# Fitting a two-helix minibinder to a glyoxalase-family protein

The surface this binder covers runs from a helix bearing both greasy and polar side chains, across neighboring strands, to a loop containing proline and glycine. It belongs to a glyoxalase/fosfomycin resistance/dioxygenase domain-containing protein from Eubacteriales.

Target sequence: MKKPVFTGLSHVCIFVDDVMEAFQYYERILGAVPNQHIPHWKNKGFFQAGGFIKEAEEGDVSIGFMDVPGTKFTIELMCYHNPKGRQEPVIFKANDISGARHVALKVINIEEAFEYIKAQPDVTLINTTEDYQVYQISKTLPSDFYYFDEAKEKDAQGKQKAADILGNTKYFYFIDKYGLQWEFEQGHTDIGD

Starting binder, 63 residues: MSRKERLRRRFLELKREYKALDRILIRMIESGKATDREYDIIIRMLNRVSKEVTRAYIAWMEA

Structure prediction before any mutation:
């Protein structure tokens, strides 16, 4: 048997309690716009693939897709009308283990983005005290990380430059109304650049 | 033409406008040469149009 071969990234999915309300919510906090929408999909095969094999005949799901401006990022929204899952999102601490813990977006003018998000209803900054702000990553040294590419690892000037770039990254976290944690970041270049 | 069809055409028109603005934003990001003022202008336009696109979509779906 061979390992799977992939041809591309498709999407990330957020489960919501109403796709139309979610379109409005994500327009407000992200500027995202609807791309596709299936208001009620009663496709048996879809529900069987989702693990609802015996329940599939009664399945009813809304599916939406939205595009995030300035990116090639597509978000899928799903709302199970039947069978219904848990309706209240689980809220995790920043360091809790659970599936995918956050989605990150590179933003323009992170200080303005922070004040905008902080002012929005139905958003919770990861720390709710007055002390929370946009933070810059503290100074990073070349010794703090390791390249697997030996040529990059031995390139002292290149490694110092990468460390300098990483040490200029600013970011903050918030949790949206559906329990998804978002990272907004600015100045980022992957340390494996 | 029907009200539903008129609303659909309005949504599609706004979505085309939004996509055109988004392409400009993406080109500005890729160039690395846009000023803070140029970003402010395009972002304000996108914020207005994204609201109009979403409102138009909701109106069409509820018709």
């Amino acid at each position: 048997m061979k390992k799977p071969v992939f041809t591309g990234l498709s999407h990330v999915c957020i489960f919501v309690d109403d796709v139309m309300e979610a379109f409005q919510y994500y327009e407000r906090i992200l500027g995202a716009v609807p791309n596709q929408h299936i208001p009620h999909w009663k496709n048996k095969g879809f529900f069987q693939a989702g693990g609802f094999i015996k329940e599939a005949e009664e399945g009813d799901v809304s599916i939406g897709f939205m595009d995030v401006p300035g990116t090639k990022f597509t978000i899928e929204l799903m709302c199970y009308h039947n069978p219904k899952g848990r309706q209240e999102p689980v809220i995790f601490k920043a360091n809790d283990i659970s599936g995918a813990r956050h989605v990150a977006l590179k933003v323009i003018n992170i200080e303005e983005a922070f004040e905008y998000i902080k002012a929005q209803p139905d958003v919770t900054l990861i720390n709710t005290t007055e002390d929370y702000q946009v933070y810059q990553i503290s100074k990073t040294l070349p010794s703090d990380f390791y390249y697997f590419d030996e040529a990059k690892e031995k390139d002292a000037q290149g490694k110092q430059k990468a460390a300098d770039i990483l040490g200029n990254t600013k970011y903050f976290y918030f949790i949206d109304k559906y329990g998804l944690q978002w990272e907004f970041e600015q100045g980022h270049t992957d340390i494996g650049d | 033409m029907s009200r539903k069809e008129r609303l659909r055409r309005r949504f599609l028109e706004l979505k085309r406008e939004y996509k055109a603005l988004d392409r400009i934003l993406i080109r500005m990001i890729e160039s690395g040469k846009a000023t803070d003022r140029e970003y402010d202008i395009i972002i304000r336009m996108l914020n207005r149009v994204s609201k109009e696109v979403t409102r138009a979509y909701i109106a069409w779906m509820e018709a």

All structures and binding outcomes here are computed predictions, not measurements. Each mutant is made from and compared with the reference, the best design so far, and its changes carry forward only if it becomes the new reference.

## 1. Phenylalanine 11 to tyrosine, methionine 61 to isoleucine

The binder's Phe11 grazes the target's Pro34, while Met61 rests against target Met20. This mutant is predicted to bind more loosely than the reference.

Ile61 still meets Met20. Tyr11 gains a hydrogen bond to the Pro34 backbone, but binder Lys15 loses its own bond there. That may be a poor trade, though either change could be responsible.

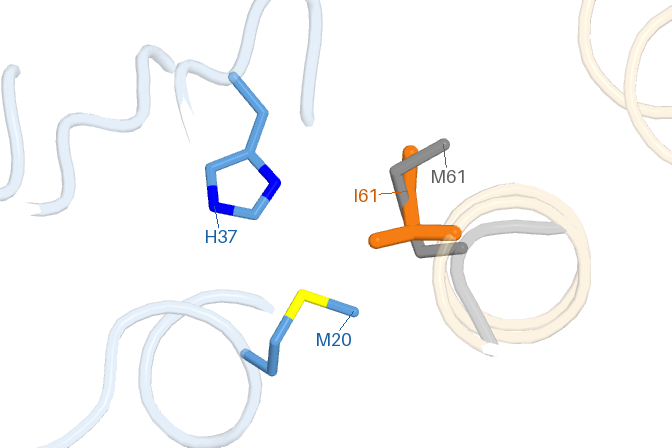
Methionine 61 to isoleucine, with the old side chain gray, the new one orange, and target Met20 and His37 blue. Each close-up shows one of several predicted models, with close polar atoms joined by dashes; only those that persist from model to model count as bonds in the text.

## 2. Tyrosine 57 to phenylalanine

Tyr57 sits among the target's Met20, Phe23, Pro34 and His37, hydrogen bonding to the histidine. Predicted binding after the change is stronger, and this becomes the reference.

Phe57 keeps those neighbors without the hydrogen bond. In this largely nonpolar patch, the bond may not have repaid the cost of taking a hydroxyl out of water.

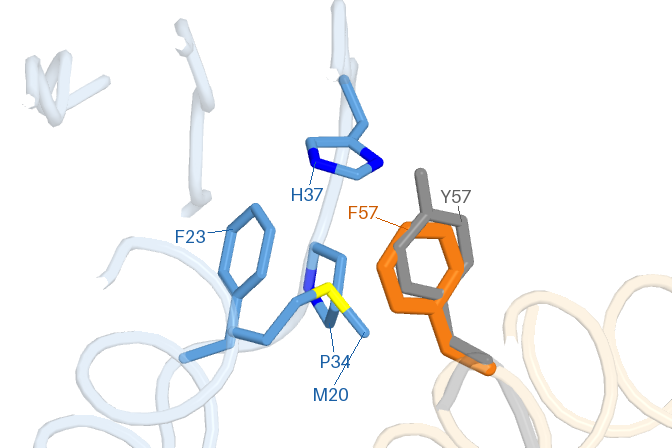
Tyrosine 57 to phenylalanine, among target Met20, Phe23, Pro34 and His37.

## 3. Tyrosine 18 to tryptophan, aspartate 36 to phenylalanine

Tyr18 touches target Val33 and hydrogen bonds to the Gly31 backbone; binder Asp36 has no stable partner on the target. The mutant's modelled grip is tighter than before, and both changes enter the reference.

Trp18 gives up the bond but spans target Val33, Asp67 and Pro69. Phe36 reaches target Ile108, and binder Lys15 gains a salt bridge with Asp67. Broader packing plausibly helps, though this pairing cannot assign credit.

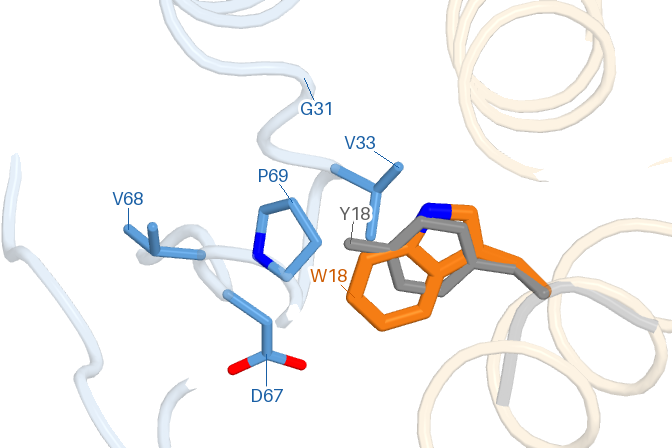
Tyrosine 18 to tryptophan, near target Gly31, Val33, Asp67 and Pro69.

## 4. Phenylalanine 11 to tryptophan

Phe11 makes only glancing contact with target Pro34. The computed effect of enlarging it is unfavorable.

Trp11 reaches target Asn35, but binder Lys15 loses its bond to Pro34, and Phe57 exchanges target Met20 for Gln36. Both larger rings tried here cost that Lys15 bond, which suggests crowding.

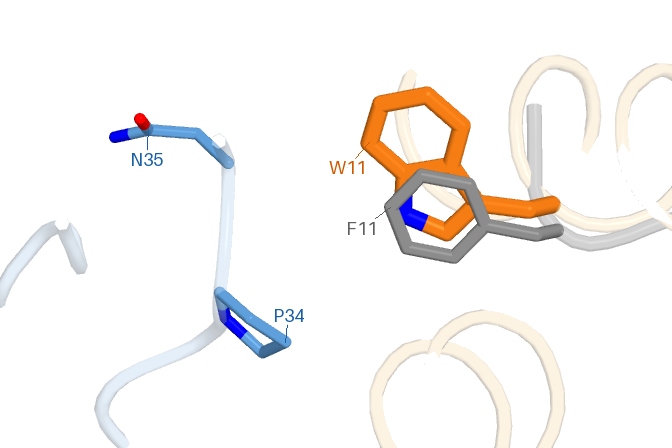
Phenylalanine 11 to tryptophan, beside target Pro34 and Asn35.

## 5. Aspartate 22 to leucine, phenylalanine 57 to tryptophan

Asp22 touches target Pro69 and hydrogen bonds to the Gly70 backbone, while Phe57 occupies the patch around target Phe23. Per the model, these changes probably lower affinity sharply.

Leu22 keeps Pro69 but loses the bond, and binder Leu25, Ile26 and Ile29 all leave Gly70. Trp57 loses target Met20 and picks up Asn35 and Gln36. A released loop, an oversized ring or both could explain the drop.

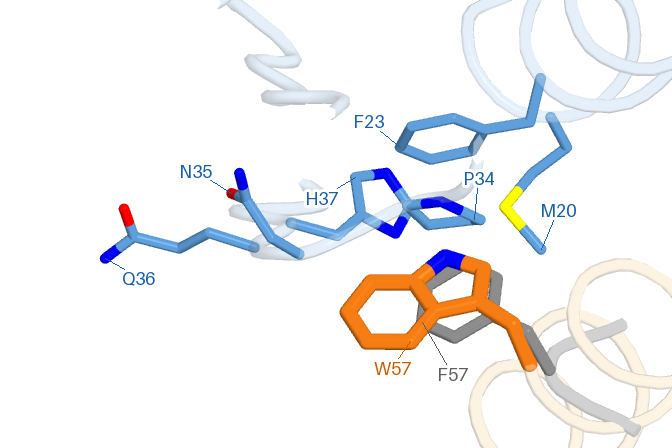
Phenylalanine 57 to tryptophan, with target Met20, Phe23 and Pro34 through His37.

## 6. Asparagine 47 to leucine, serine 50 to tyrosine

Asn47 skims target Glu27. Ser50 hydrogen bonds to that glutamate and nestles against it and Gly31. The calculations indicate that this pair strongly disfavors complex formation.

Leu47 makes no lasting contact, and Tyr50 keeps the serine's neighbors without its bond. Binder Lys51 also loses its backbone bond to Glu27, and Lys15 its salt bridge. The ring may be too bulky for such a close approach, although it is not tested alone.

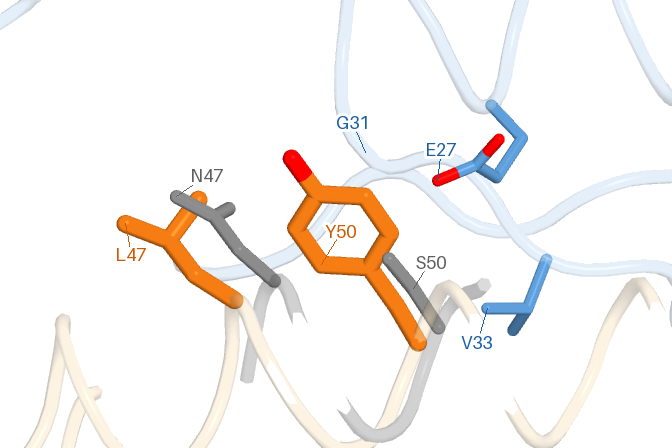
Serine 50 to tyrosine and asparagine 47 to leucine, near target Glu27, Gly31 and Val33.

## 7. Lysine 15 to glycine, tyrosine 39 to asparagine

Lys15 touches target Val33, bonds to the Pro34 backbone and pairs with Asp67; Tyr39 leans on target Ile108. The predicted complex is looser than the reference.

Gly15 loses all those contacts, and Asn39 only brushes Ile108. Binder Lys19 takes over the salt bridge, so restoring the charge pair apparently cannot cover the combined losses. Glycine may also destabilize the helix.

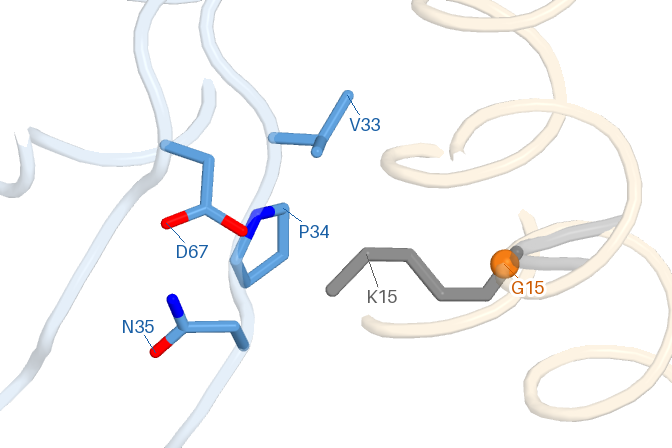
Lysine 15 to glycine, with target Val33, Pro34, Asn35 and Asp67.

## 8. Isoleucine 29 to tyrosine, methionine 61 to alanine

Ile29 lies against target Gly70, and Met61 against target Met20. Binding after these changes is expected to be weaker.

Tyr29 leaves Gly70 and scarcely reaches target Lys106. Ala61 still touches Met20, but has less nonpolar surface to offer. Thinner packing at either site could account for the result.

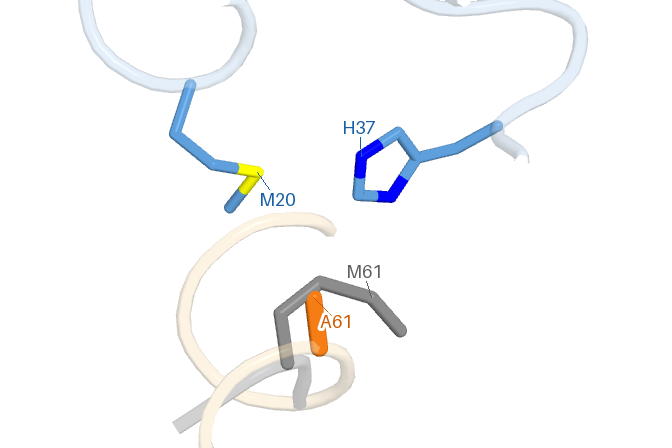
Methionine 61 to alanine, beside target Met20 and His37.

## 9. Arginine 9 to glutamine, phenylalanine 36 to proline

Arg9 has no persistent target contact, while Phe36 meets target Ile108. The predicted grip is about as tight as before, so the reference stays.

Neither new residue engages the target. The Phe36 contact therefore looks dispensable, hinting that Trp18 mattered more in mutant 3. Proline may be tolerated because it sits near the start of the second helix.

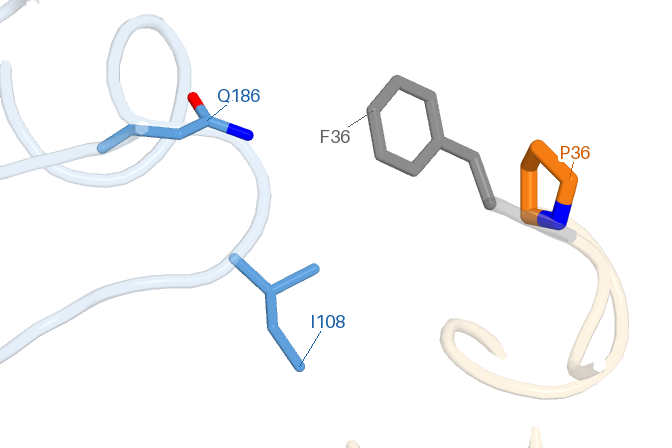
Phenylalanine 36 to proline, near target Ile108 and Gln186.

## 10. Lysine 51 to tryptophan

Lys51 rests on target Glu27 and hydrogen bonds to it through the binder's backbone. The computed effect on binding is essentially nil.

Trp51 preserves both interactions. A backbone bond needs no particular side chain, which probably explains the tolerance.

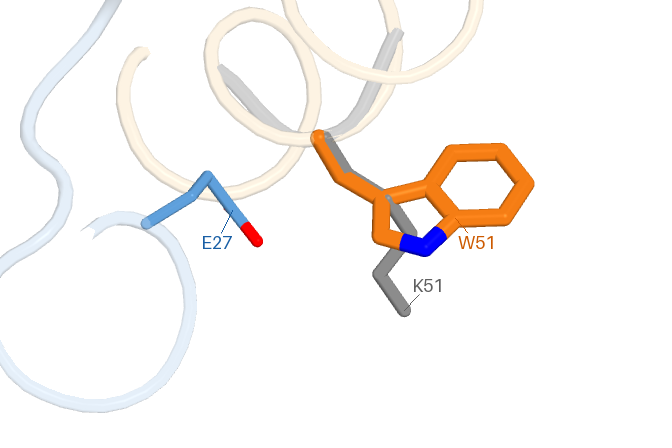
Lysine 51 to tryptophan, beside target Glu27.

## 11. Serine 50 to valine

Ser50 sits against target Glu27 and Gly31, bonding to the glutamate. According to the model, valine probably lowers affinity.

Val50 touches target Gly31 and Val33 but has no hydroxyl for Glu27. Binder Lys15 also loses its hold on Val33, Pro34 and Asp67. This lone change suggests that a small hydrogen-bonding residue here helps seat both helices.

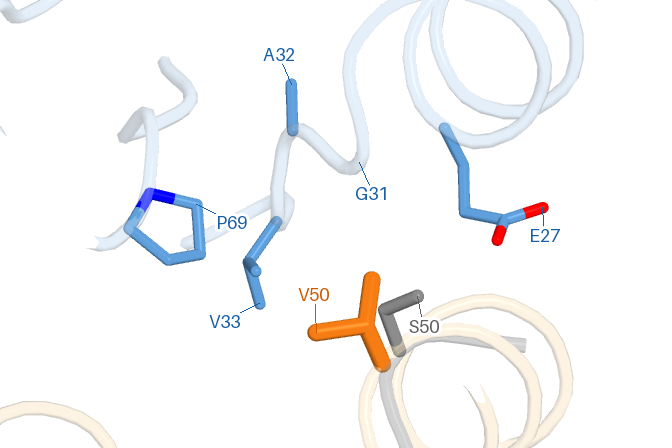
Serine 50 to valine, with target Glu27, Gly31 and Val33.

## 12. Tryptophan 18 to glutamine

Trp18 covers the target's Val33, Asp67 and Pro69. In the calculations, glutamine heavily disfavors complex formation.

Gln18 retains only Val33, and binder Lys15 slips off that same valine. A narrow polar side chain apparently cannot replace a broad ring bridging strand and loop, which fits the earlier move from tyrosine to tryptophan.

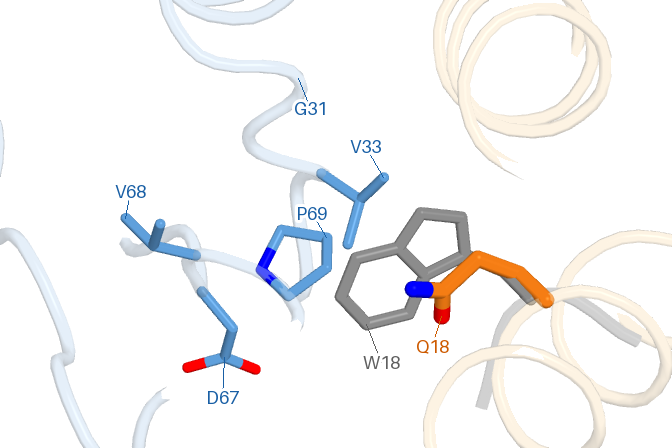
Tryptophan 18 to glutamine, near target Val33, Asp67 and Pro69.

## 13. Isoleucine 29 to threonine, glutamate 30 to proline

Ile29 contacts target Gly70, and Glu30 just reaches target Lys72. The mutant is predicted to bind far more loosely than the reference.

Neither replacement holds a target contact, and distant binder Phe57 loses target Met20. Such modest local losses do not readily explain so large a drop; proline may distort the first helix.

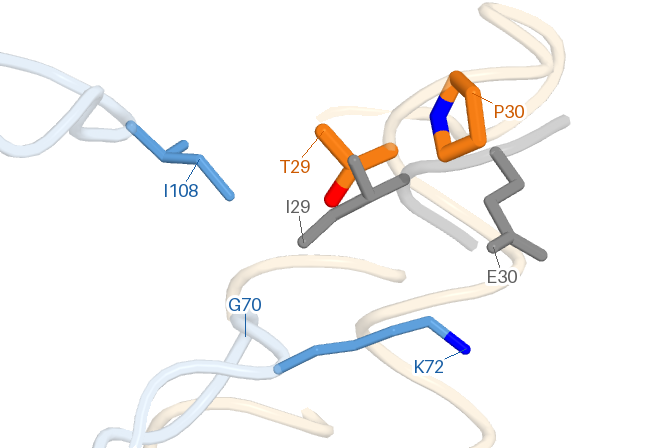
Isoleucine 29 to threonine and glutamate 30 to proline, with target Gly70, Lys72 and Ile108.

## 14. Isoleucine 58 to valine

Ile58 lies on the target helix at Met20 and Gln24. Modelled binding after the change is about the same.

Val58 keeps both contacts, so isoleucine's extra carbon seems to add little.

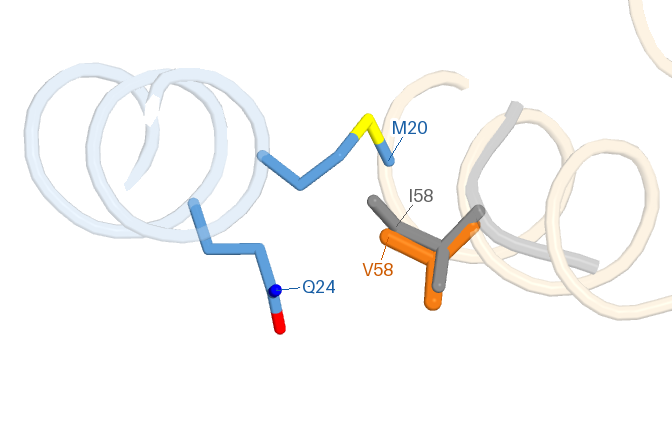
Isoleucine 58 to valine, beside target Met20 and Gln24.

## 15. Leucine 25 to asparagine, serine 50 to proline

Leu25 presses on target Gly70, while Ser50 bonds to target Glu27 and touches Gly31. This mutant's predicted grip is much looser than before.

Asn25 only skirts target Pro69 and Gly70, and Pro50 meets target Gly31 and Val33 without the Glu27 bond. Binder Ile29 leaves Gly70, and Lys15 loses its salt bridge. Poorer loop packing and a proline within the helix could both contribute.

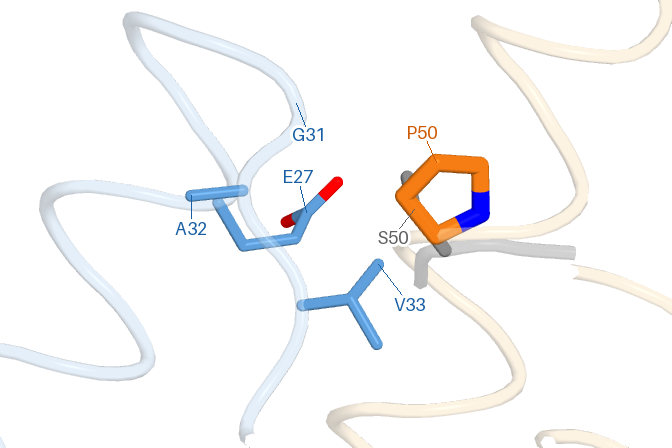
Serine 50 to proline, near target Glu27, Gly31, Ala32 and Val33.

## What this target wants from a binder

The best design is mutant 3, predicted to bind better than the start, with a confidently modelled interface. It carries tyrosine 18 to tryptophan, aspartate 36 to phenylalanine and tyrosine 57 to phenylalanine.

Final sequence: MSRKERLRRRFLELKREWKALDRILIRMIESGKATFREYDIIIRMLNRVSKEVTRAFIAWMEA

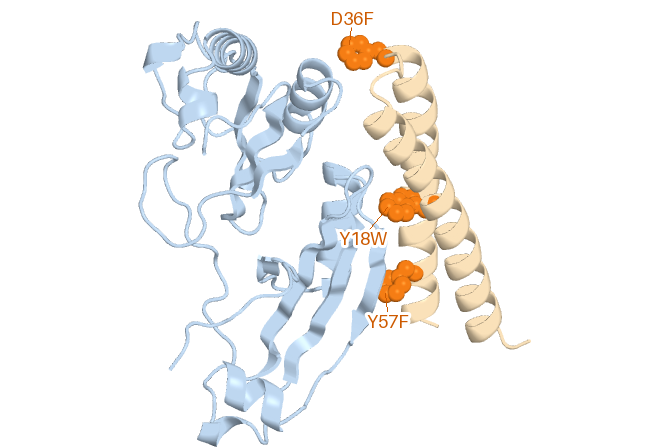
The whole final complex, with the target pale blue, the binder pale orange and side chains that differ from the start as orange spheres.

The predictions favor a broad aromatic at binder position 18 across target Val33, Asp67 and Pro69, phenylalanine at 57 in the patch around target Met20 and Phe23, and serine at 50 bonding to target Glu27. Evidence from paired changes is less certain, but supports keeping the binder's Lys15 and Asp22 for their polar bonds, and Leu25, Ile29, Tyr39 and Met61 for packing. Positions 36, 51 and 58 tolerate the replacements tried.

The predictions disfavor larger rings at 11, glutamine at 18 and loss of the serine at 50. More tentatively, they also argue against proline at 30 or 50 and small polar replacements for the nonpolar side chains facing target Gly70.